Engineer: The target is a DNA breaking-rejoining protein from Acinetobacter, possibly just one domain: MPKAAVGQPYQVKIEIEKVILVNGLFVDSNIASRSGLTVNAGAGEPPYSDNTVEIQGTPAQEGKYQIVLEGQTRNAYGGNINFRKKYDLVVLKEIKN

The starting design is an 81-residue minibinder: SEFTFEGALREFREVERDYLENEGRLSPDELDEYARFLKRLDYKLDVGENEARENGEVQGVSPAAFRALRALVQRLLAAVQ

Folding the sequences together gives this model.
């Protein structure tokens, strides 16, 4: 993911492959409610709206966050295939120069 | 360890008890942690419900039993948000 910086507006979309998700997309993150960042599920275009997650806002604290995406797709043989993707978000201190 | 319905029920009872014992003294960060845990638990139960629906049961547990526990988890999740 692109790095963020304290005090600078940030908007990034994480897009997974456009496949049908059996139970939607599970988003697990340690982005705190008070971080200045919001994690928006279902930010994609129909019929694949669940396949995009948006991180948006103006960060208030430097640090490192993790975003984990989990889901299931249906394989050609009638079973489900689990996937898990991990993303690191680095928030740099405010850059004045 | 592997996900089981009995394990999920035990985890729910423990987190519910812990939340109720500390209700009114929780910081926003602590509420975020309860919510994060409950969201993951609901997701695991959703997966189990889907498997039970497709196969008739998972380890002897019906889709209706999964749905009932999910309702309790979702109710507590609403309370912590």
């Amino acid at each position: 993911m692109p790095k963020a910086a304290v005090g600078q507006p940030y908007q990034v979309k994480i897009e997974i492959e456009k496949v049908i998700l059996v139970n939607g997309l599970f988003v697990d993150s340690n982005i705190a409610s008070r971080s200045g960042l919001t994690v928006n599920a279902g930010a994609g275009e129909p019929p694949y709206s669940d396949n995009t997650v948006e991180i948006q806002g103006t960060p208030a604290q430097e640090g490192k966050y993790q975003i984990v995406l989990e889901g299931q797709t249906r394989n050609a043989y009638g079973g489900n295939i689990n996937f898990r993707k991990k993303y690191d978000l680095v928030v740099l201190k405010e850059i004045k120069n | 360890s592997e996900f089981t319905f009995e394990g999920a029920l035990r985890e729910f009872r423990e987190v519910e008890r812990d939340y109720l014992e500390n209700e009114g003294r929780l910081s926003p960060d602590e509420l975020d942690e309860y919510a994060r845990f409950l969201k993951r638990l609901d997701y695991k139960l959703d997966v189990g419900e889907n498997e039970a629906r497709e196969n008739g049961e998972v380890q002897g547990v019906s889709p209706a039993a999964f749905r009932a526990l999910r309702a309790l988890v979702q109710r507590l999740l609403a309370a912590v948000q």

Where do they meet?

Analyst: The site spans target strand residues F26, D28, S29, E70, Q72 and R74, and loop residues N23 to L25, N30 and A32 to R34. Every structure and outcome here is computed, and none is measured.

The binder uses helix 2. Its P28 rests on target R34, and its D32 hydrogen-bonds to target S33. Its R36 forms a salt bridge with target D28, and its R40 with both D28 and E70. Further along, binder Y43, V47 and E54 meet target F26, Q72 and R74 respectively.

Engineer: With that as the working design, what does D29→P + R36→M do?

Analyst: It is predicted to diminish binding. No reliable pose emerges, but methionine cannot keep arginine's salt bridge to target D28, a plausible cost. Binder D29 only grazes the target, though proline there could affect the helix.

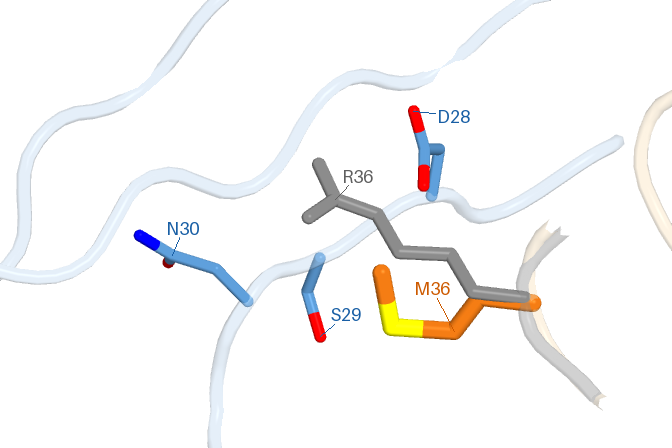
R36→M overlaid on the earlier pose near target D28, S29 and N30, with the old side chain gray, the new orange and target residues blue. Here and below, any dashes link polar atoms that lie close in one sampled model; the text goes by what most predictions agree on, which may be fewer bonds.

Engineer: And P28→Y + V47→T?

Analyst: That scores level with the working design, which stays. The original residues lean on target R34 and Q72. The variant's placement is uncertain, so contacts cannot explain the tie.

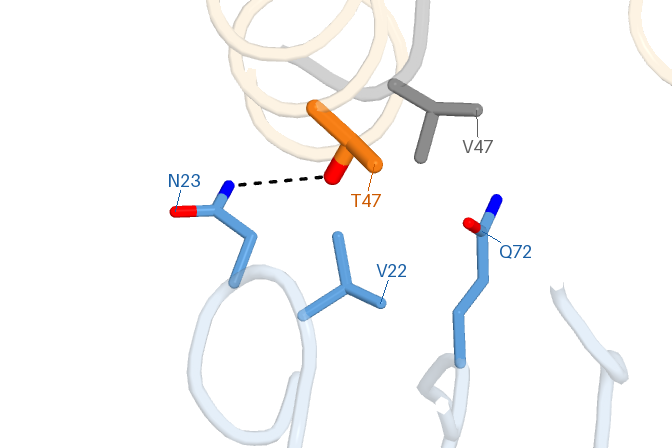
V47→T beside target V22, N23 and Q72.

Engineer: What about R40→L + N50→V?

Analyst: This round scores below the working design. Its pose is unresolved, but leucine has no charge to pair with target D28 and E70. Binder N50 only brushes target V22 and N23, so the arginine seems the likelier loss.

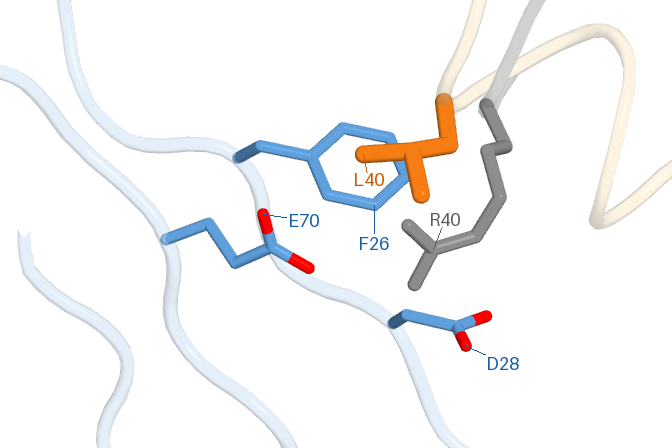
R40→L beside target F26, D28 and E70.

Engineer: How does Y43→F + D46→H fare?

Analyst: It is predicted to boost binding greatly, and both edits enter the working design. Without the hydroxyl, binder F43 still lies against target F26 and also meets N23. Binder H46 packs against target N23 and hydrogen-bonds to its backbone, where aspartate hardly reached. A closer fit to this loop may outweigh the loss of binder E54's salt bridge to target R74, though neither edit can take sole credit.

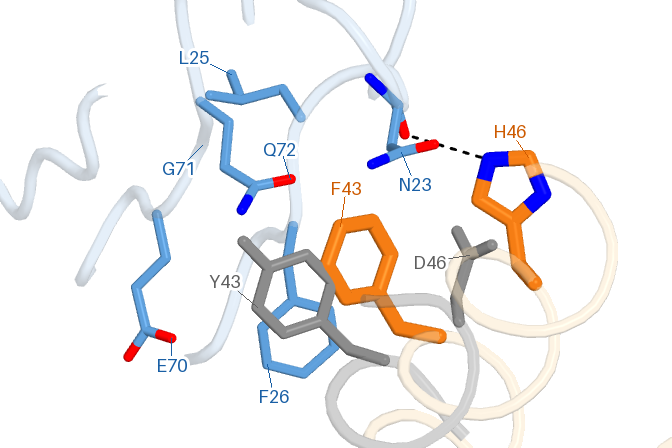
Y43→F + D46→H among target N23, L25, F26, E70, G71 and Q72.

Engineer: What comes of V47→S + N50→Q?

Analyst: The pair scores far below the working design, where binder V47 now sits against target N23 and binder N50 hydrogen-bonds to it. Serine trades packing for a hydrogen bond, while the longer glutamine nearly loses contact. Binder H46 also shifts its bond from N23's backbone to its side chain, suggesting that the exact arrangement matters.

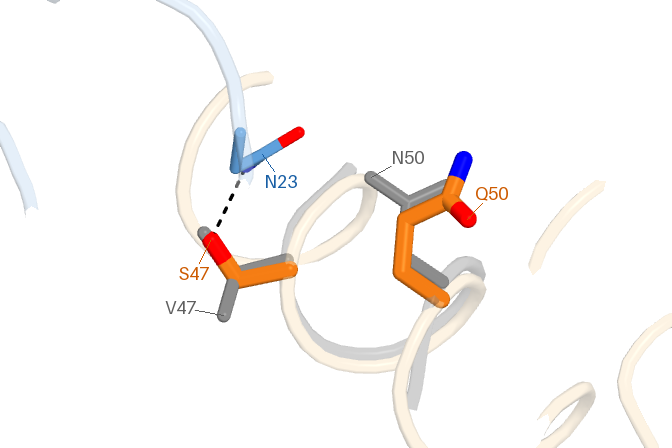
V47→S + N50→Q around target N23.

Engineer: And R36→N + H46→Q?

Analyst: Predicted binding diminishes sharply. There is no dependable pose, but short, neutral asparagine cannot form the salt bridge to target D28, and glutamine may fit target N23 less well than histidine's ring.

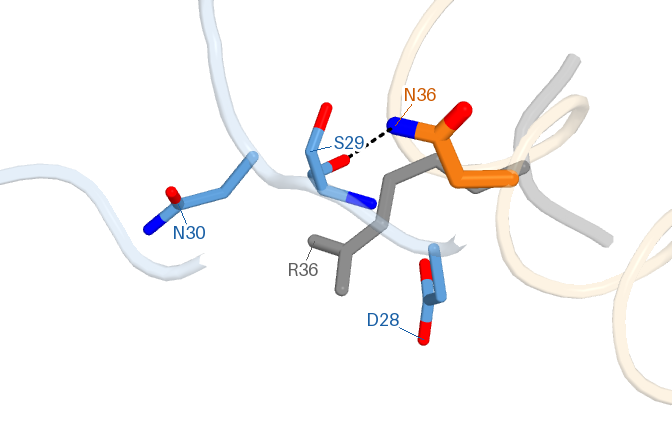
R36→N near target D28, S29 and N30.

Engineer: What happens with D32→N + F43→I?

Analyst: It scores far below the working design. With the placement unclear, I can only infer that removing the charge weakens hydrogen bonds to target S33, or that branched isoleucine covers target N23 and F26 less well than a flat ring.

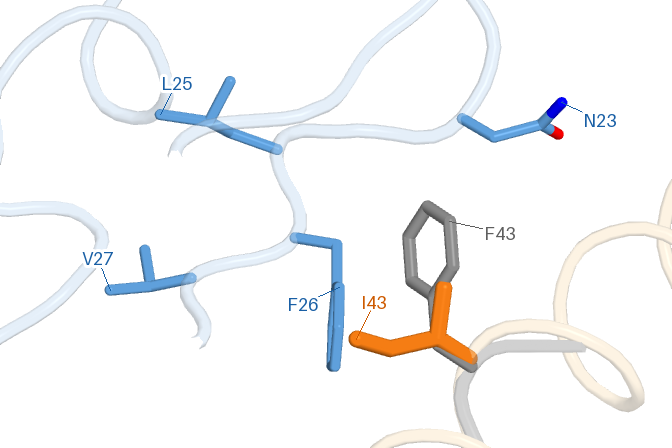
F43→I overlaid on the earlier pose, with target N23, L25, F26 and V27.

Engineer: How about R40→K + H46→K?

Analyst: That is predicted to diminish binding. Binder K46 keeps histidine's contacts with target N23. Binder K40 still touches target F26 but loses the salt bridges to D28 and E70. Arginine's broad, forked tip probably spans those acids in a way lysine's single amine cannot.

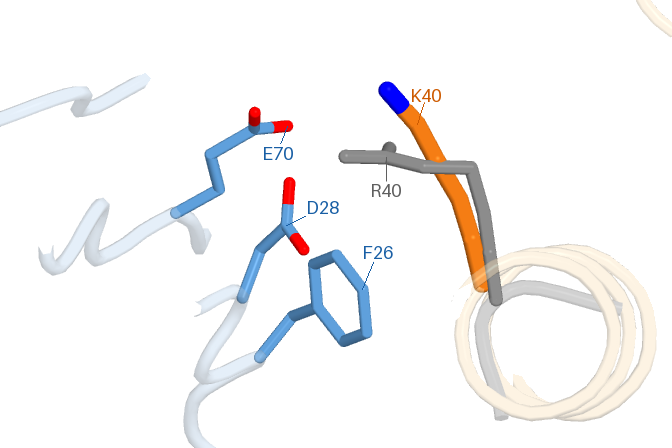
R40→K with target F26, D28 and E70.

Engineer: And P28→E + R36→Q?

Analyst: This round scores far below the working design. No trustworthy pose shows whether glutamate pairs with target R34, where proline rested. Glutamine gives up the charge facing target D28, and three different replacements of binder R36 now accompany losses, though always alongside another edit.

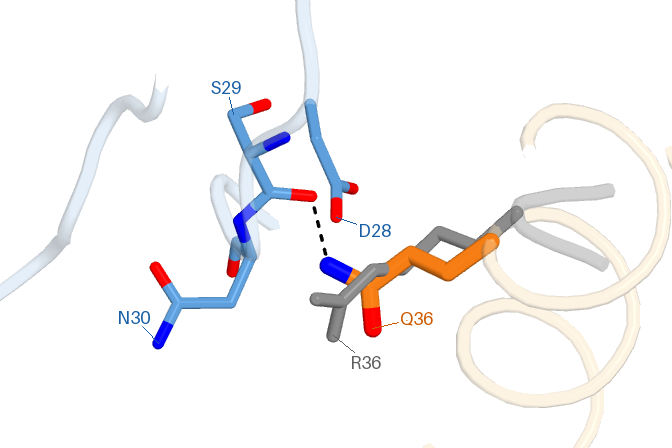
R36→Q beside target D28, S29 and N30.

Engineer: What does D32→N + K39→R give?

Analyst: Binding is predicted to diminish greatly. Binder D32 hydrogen-bonds to both the backbone and side chain of target S33, whereas asparagine merely rests against target A32. Binder position 39 stays marginal either way, which points toward those lost bonds.

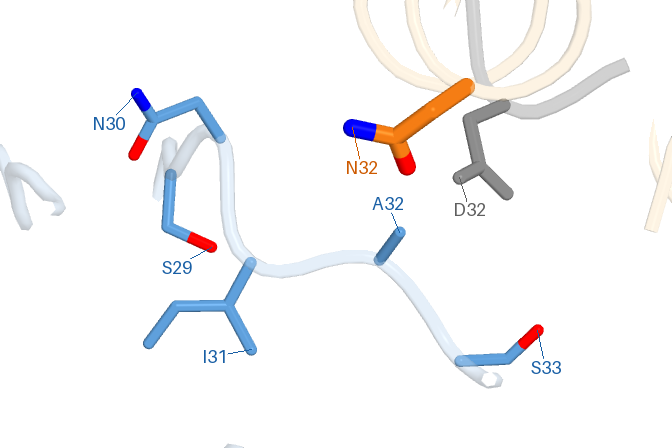
D32→N alongside target S29, N30, I31, A32 and S33.

Engineer: And K39→G + F43→A?

Analyst: The variant scores far below the working design and cannot be placed with confidence. Alanine removes the ring lying against target N23 and F26. Binder K39 makes little contact, but glycine could loosen the helix.

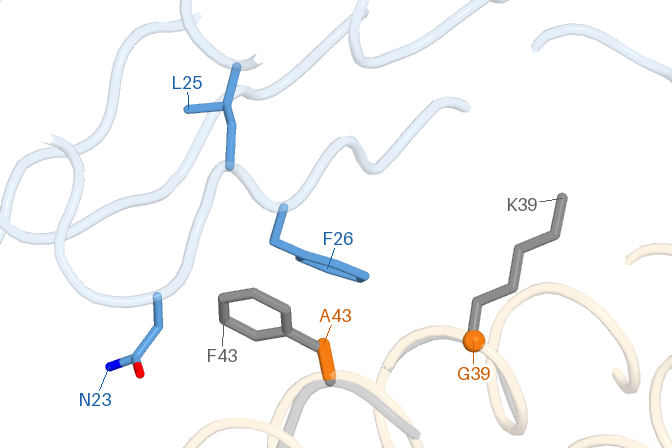
K39→G + F43→A overlaid on the earlier pose, near target N23, L25 and F26.

Engineer: Where does N50→D + E54→R land?

Analyst: It scores far below the working design. Aspartate, lacking asparagine's donor group, loses the hydrogen bond to target N23, and binder F43 stops packing there too. Binder position 54 goes from skimming target R74 to skimming N23, and its new positive charge may be unwelcome near R74.

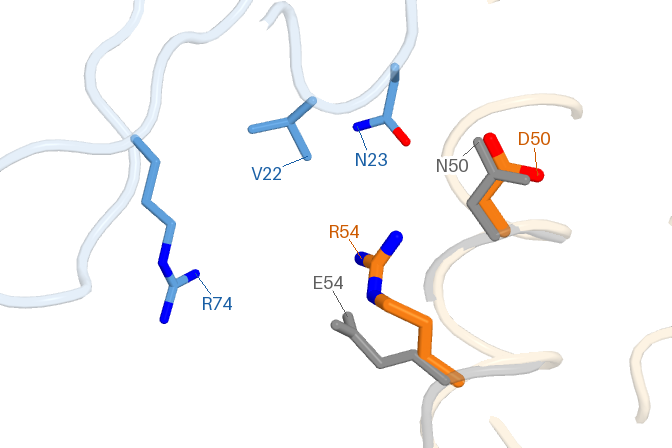
N50→D + E54→R near target V22, N23 and R74.

Engineer: What about V15→A + F43→W?

Analyst: This pair scores above the working design, and both edits carry forward. Tryptophan keeps the contacts with target N23 and F26 and adds G24 and L25, so its larger ring plausibly helps by covering more loop. Binder position 15, in helix 1, has no lasting target contact before or after, and its share is unknown.

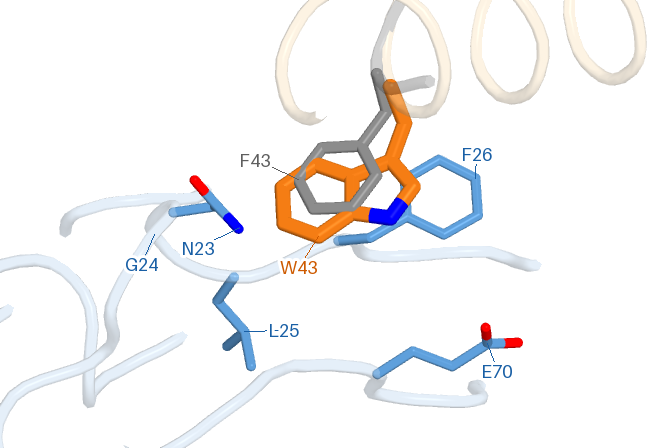
F43→W with target N23, G24, L25, F26 and E70.

Engineer: And P28→E + W43→Y?

Analyst: Those edits are predicted to diminish binding. Tyrosine gives up target G24 and L25, while glutamate scarcely reaches target R34, against which proline packed. Either loss could contribute.

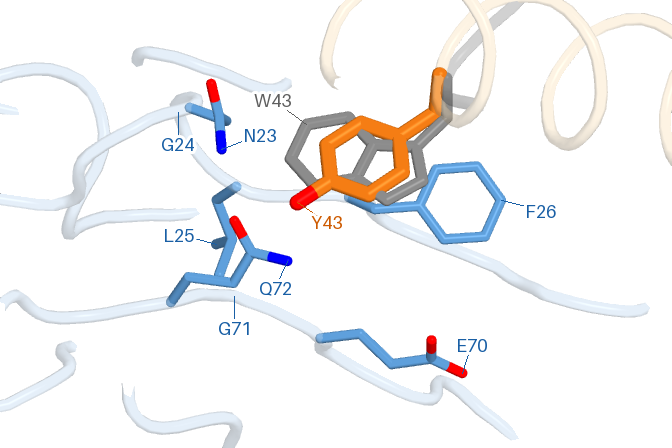
W43→Y among target N23 to F26 and E70 to Q72.

Engineer: What does E11→Q + K39→R do?

Analyst: Predicted binding is essentially unchanged, and neither edit is kept. Binder position 11 stays off the interface, and binder R39 only grazes target F26 and S29. This supports D32→N as the costly partner when K39→R appears earlier.

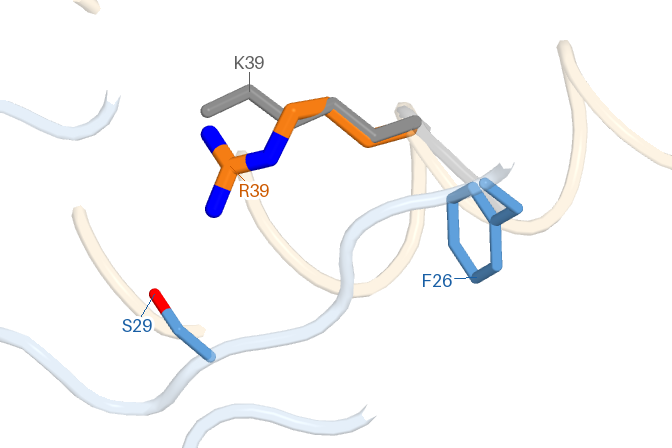
K39→R near target F26 and S29.

Engineer: How about E57→R + A71→E?

Analyst: It scores about even, so the working design stands. These binder positions, in a loop and helix 3 respectively, make no persistent target contact in either version, which probably explains the tolerance.

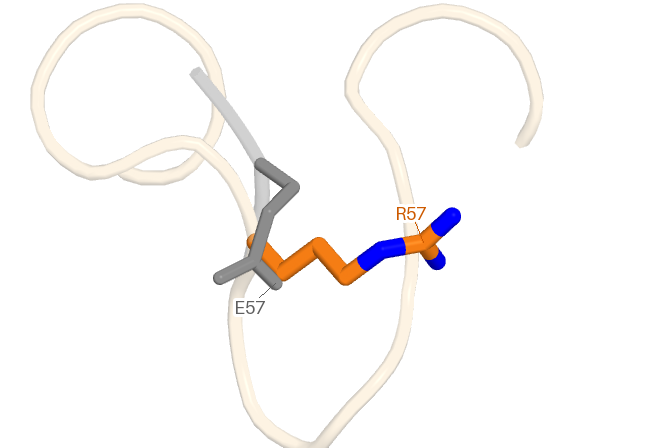
E57→R, with no target residue near enough to draw.

Engineer: And V47→Y + N50→E?

Analyst: That is predicted to diminish binding sharply. Tyrosine reaches target V22 and Q72 as well as N23, but glutamate loses the hydrogen bond to N23. Binder H46 also loses its bond to that residue's backbone, and binder D32 its packing on target S33. The added bulk or charge may unsettle the helix's fit.

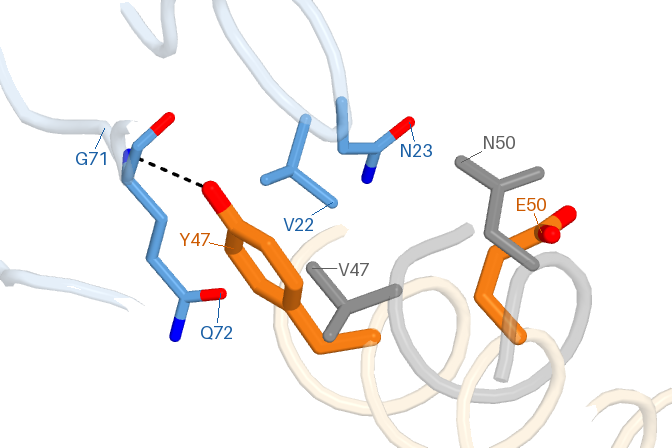
V47→Y + N50→E beside target V22, N23, G71 and Q72.

Engineer: What comes of W43→L + E54→D?

Analyst: It scores far below the working design. No convincing pose results, but leucine probably cannot cover target N23 through F26 as tryptophan does. Binder E54 again forms a salt bridge with target R74 in the working design, and the shorter aspartate may not reach.

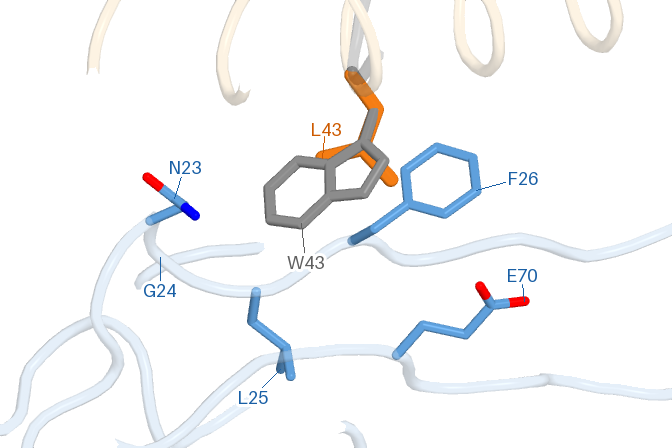
W43→L overlaid on the earlier pose, with target N23, G24, L25, F26 and E70.

Engineer: Which design is best overall?

Analyst: The one carrying V15→A + Y43→W + D46→H, which scores far above the start and has a confidently predicted interface: SEFTFEGALREFREAERDYLENEGRLSPDELDEYARFLKRLDWKLHVGENEARENGEVQGVSPAAFRALRALVQRLLAAVQ

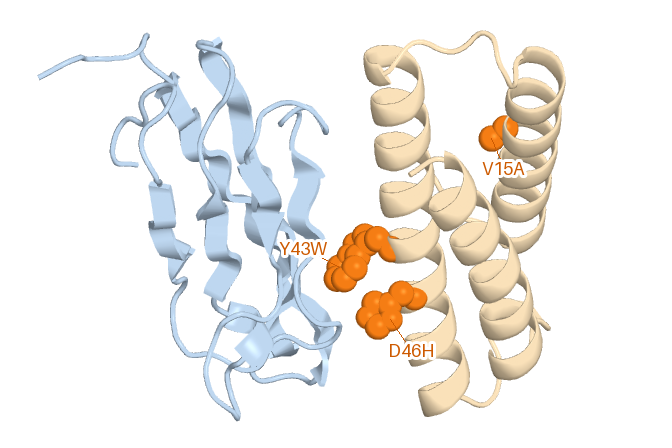
The whole final complex, with the target pale blue, the binder pale orange and side chains that differ from the start as orange spheres.

Engineer: So what does this target want from a binder?

Analyst: The predictions favor one helix face combining charged anchors with a broad aromatic ring. On the binder, that means aspartate at 32 for target S33, arginine at 36 for target D28 and the S29 backbone, and arginine at 40 for target D28 and E70. Tryptophan at 43 covers target N23 through F26, while histidine at 46, compact valine at 47 and neutral asparagine at 50 surround target N23. Binder P28 and E54 flank these, meeting target R34 and R74.

Since the edits come in pairs, each preference is an inference. Still, the predictions argue against neutralizing binder position 32, replacing either anchoring arginine, putting a nonaromatic residue at 43 or an acid at 50, and disturbing the hydrogen bonds to target N23.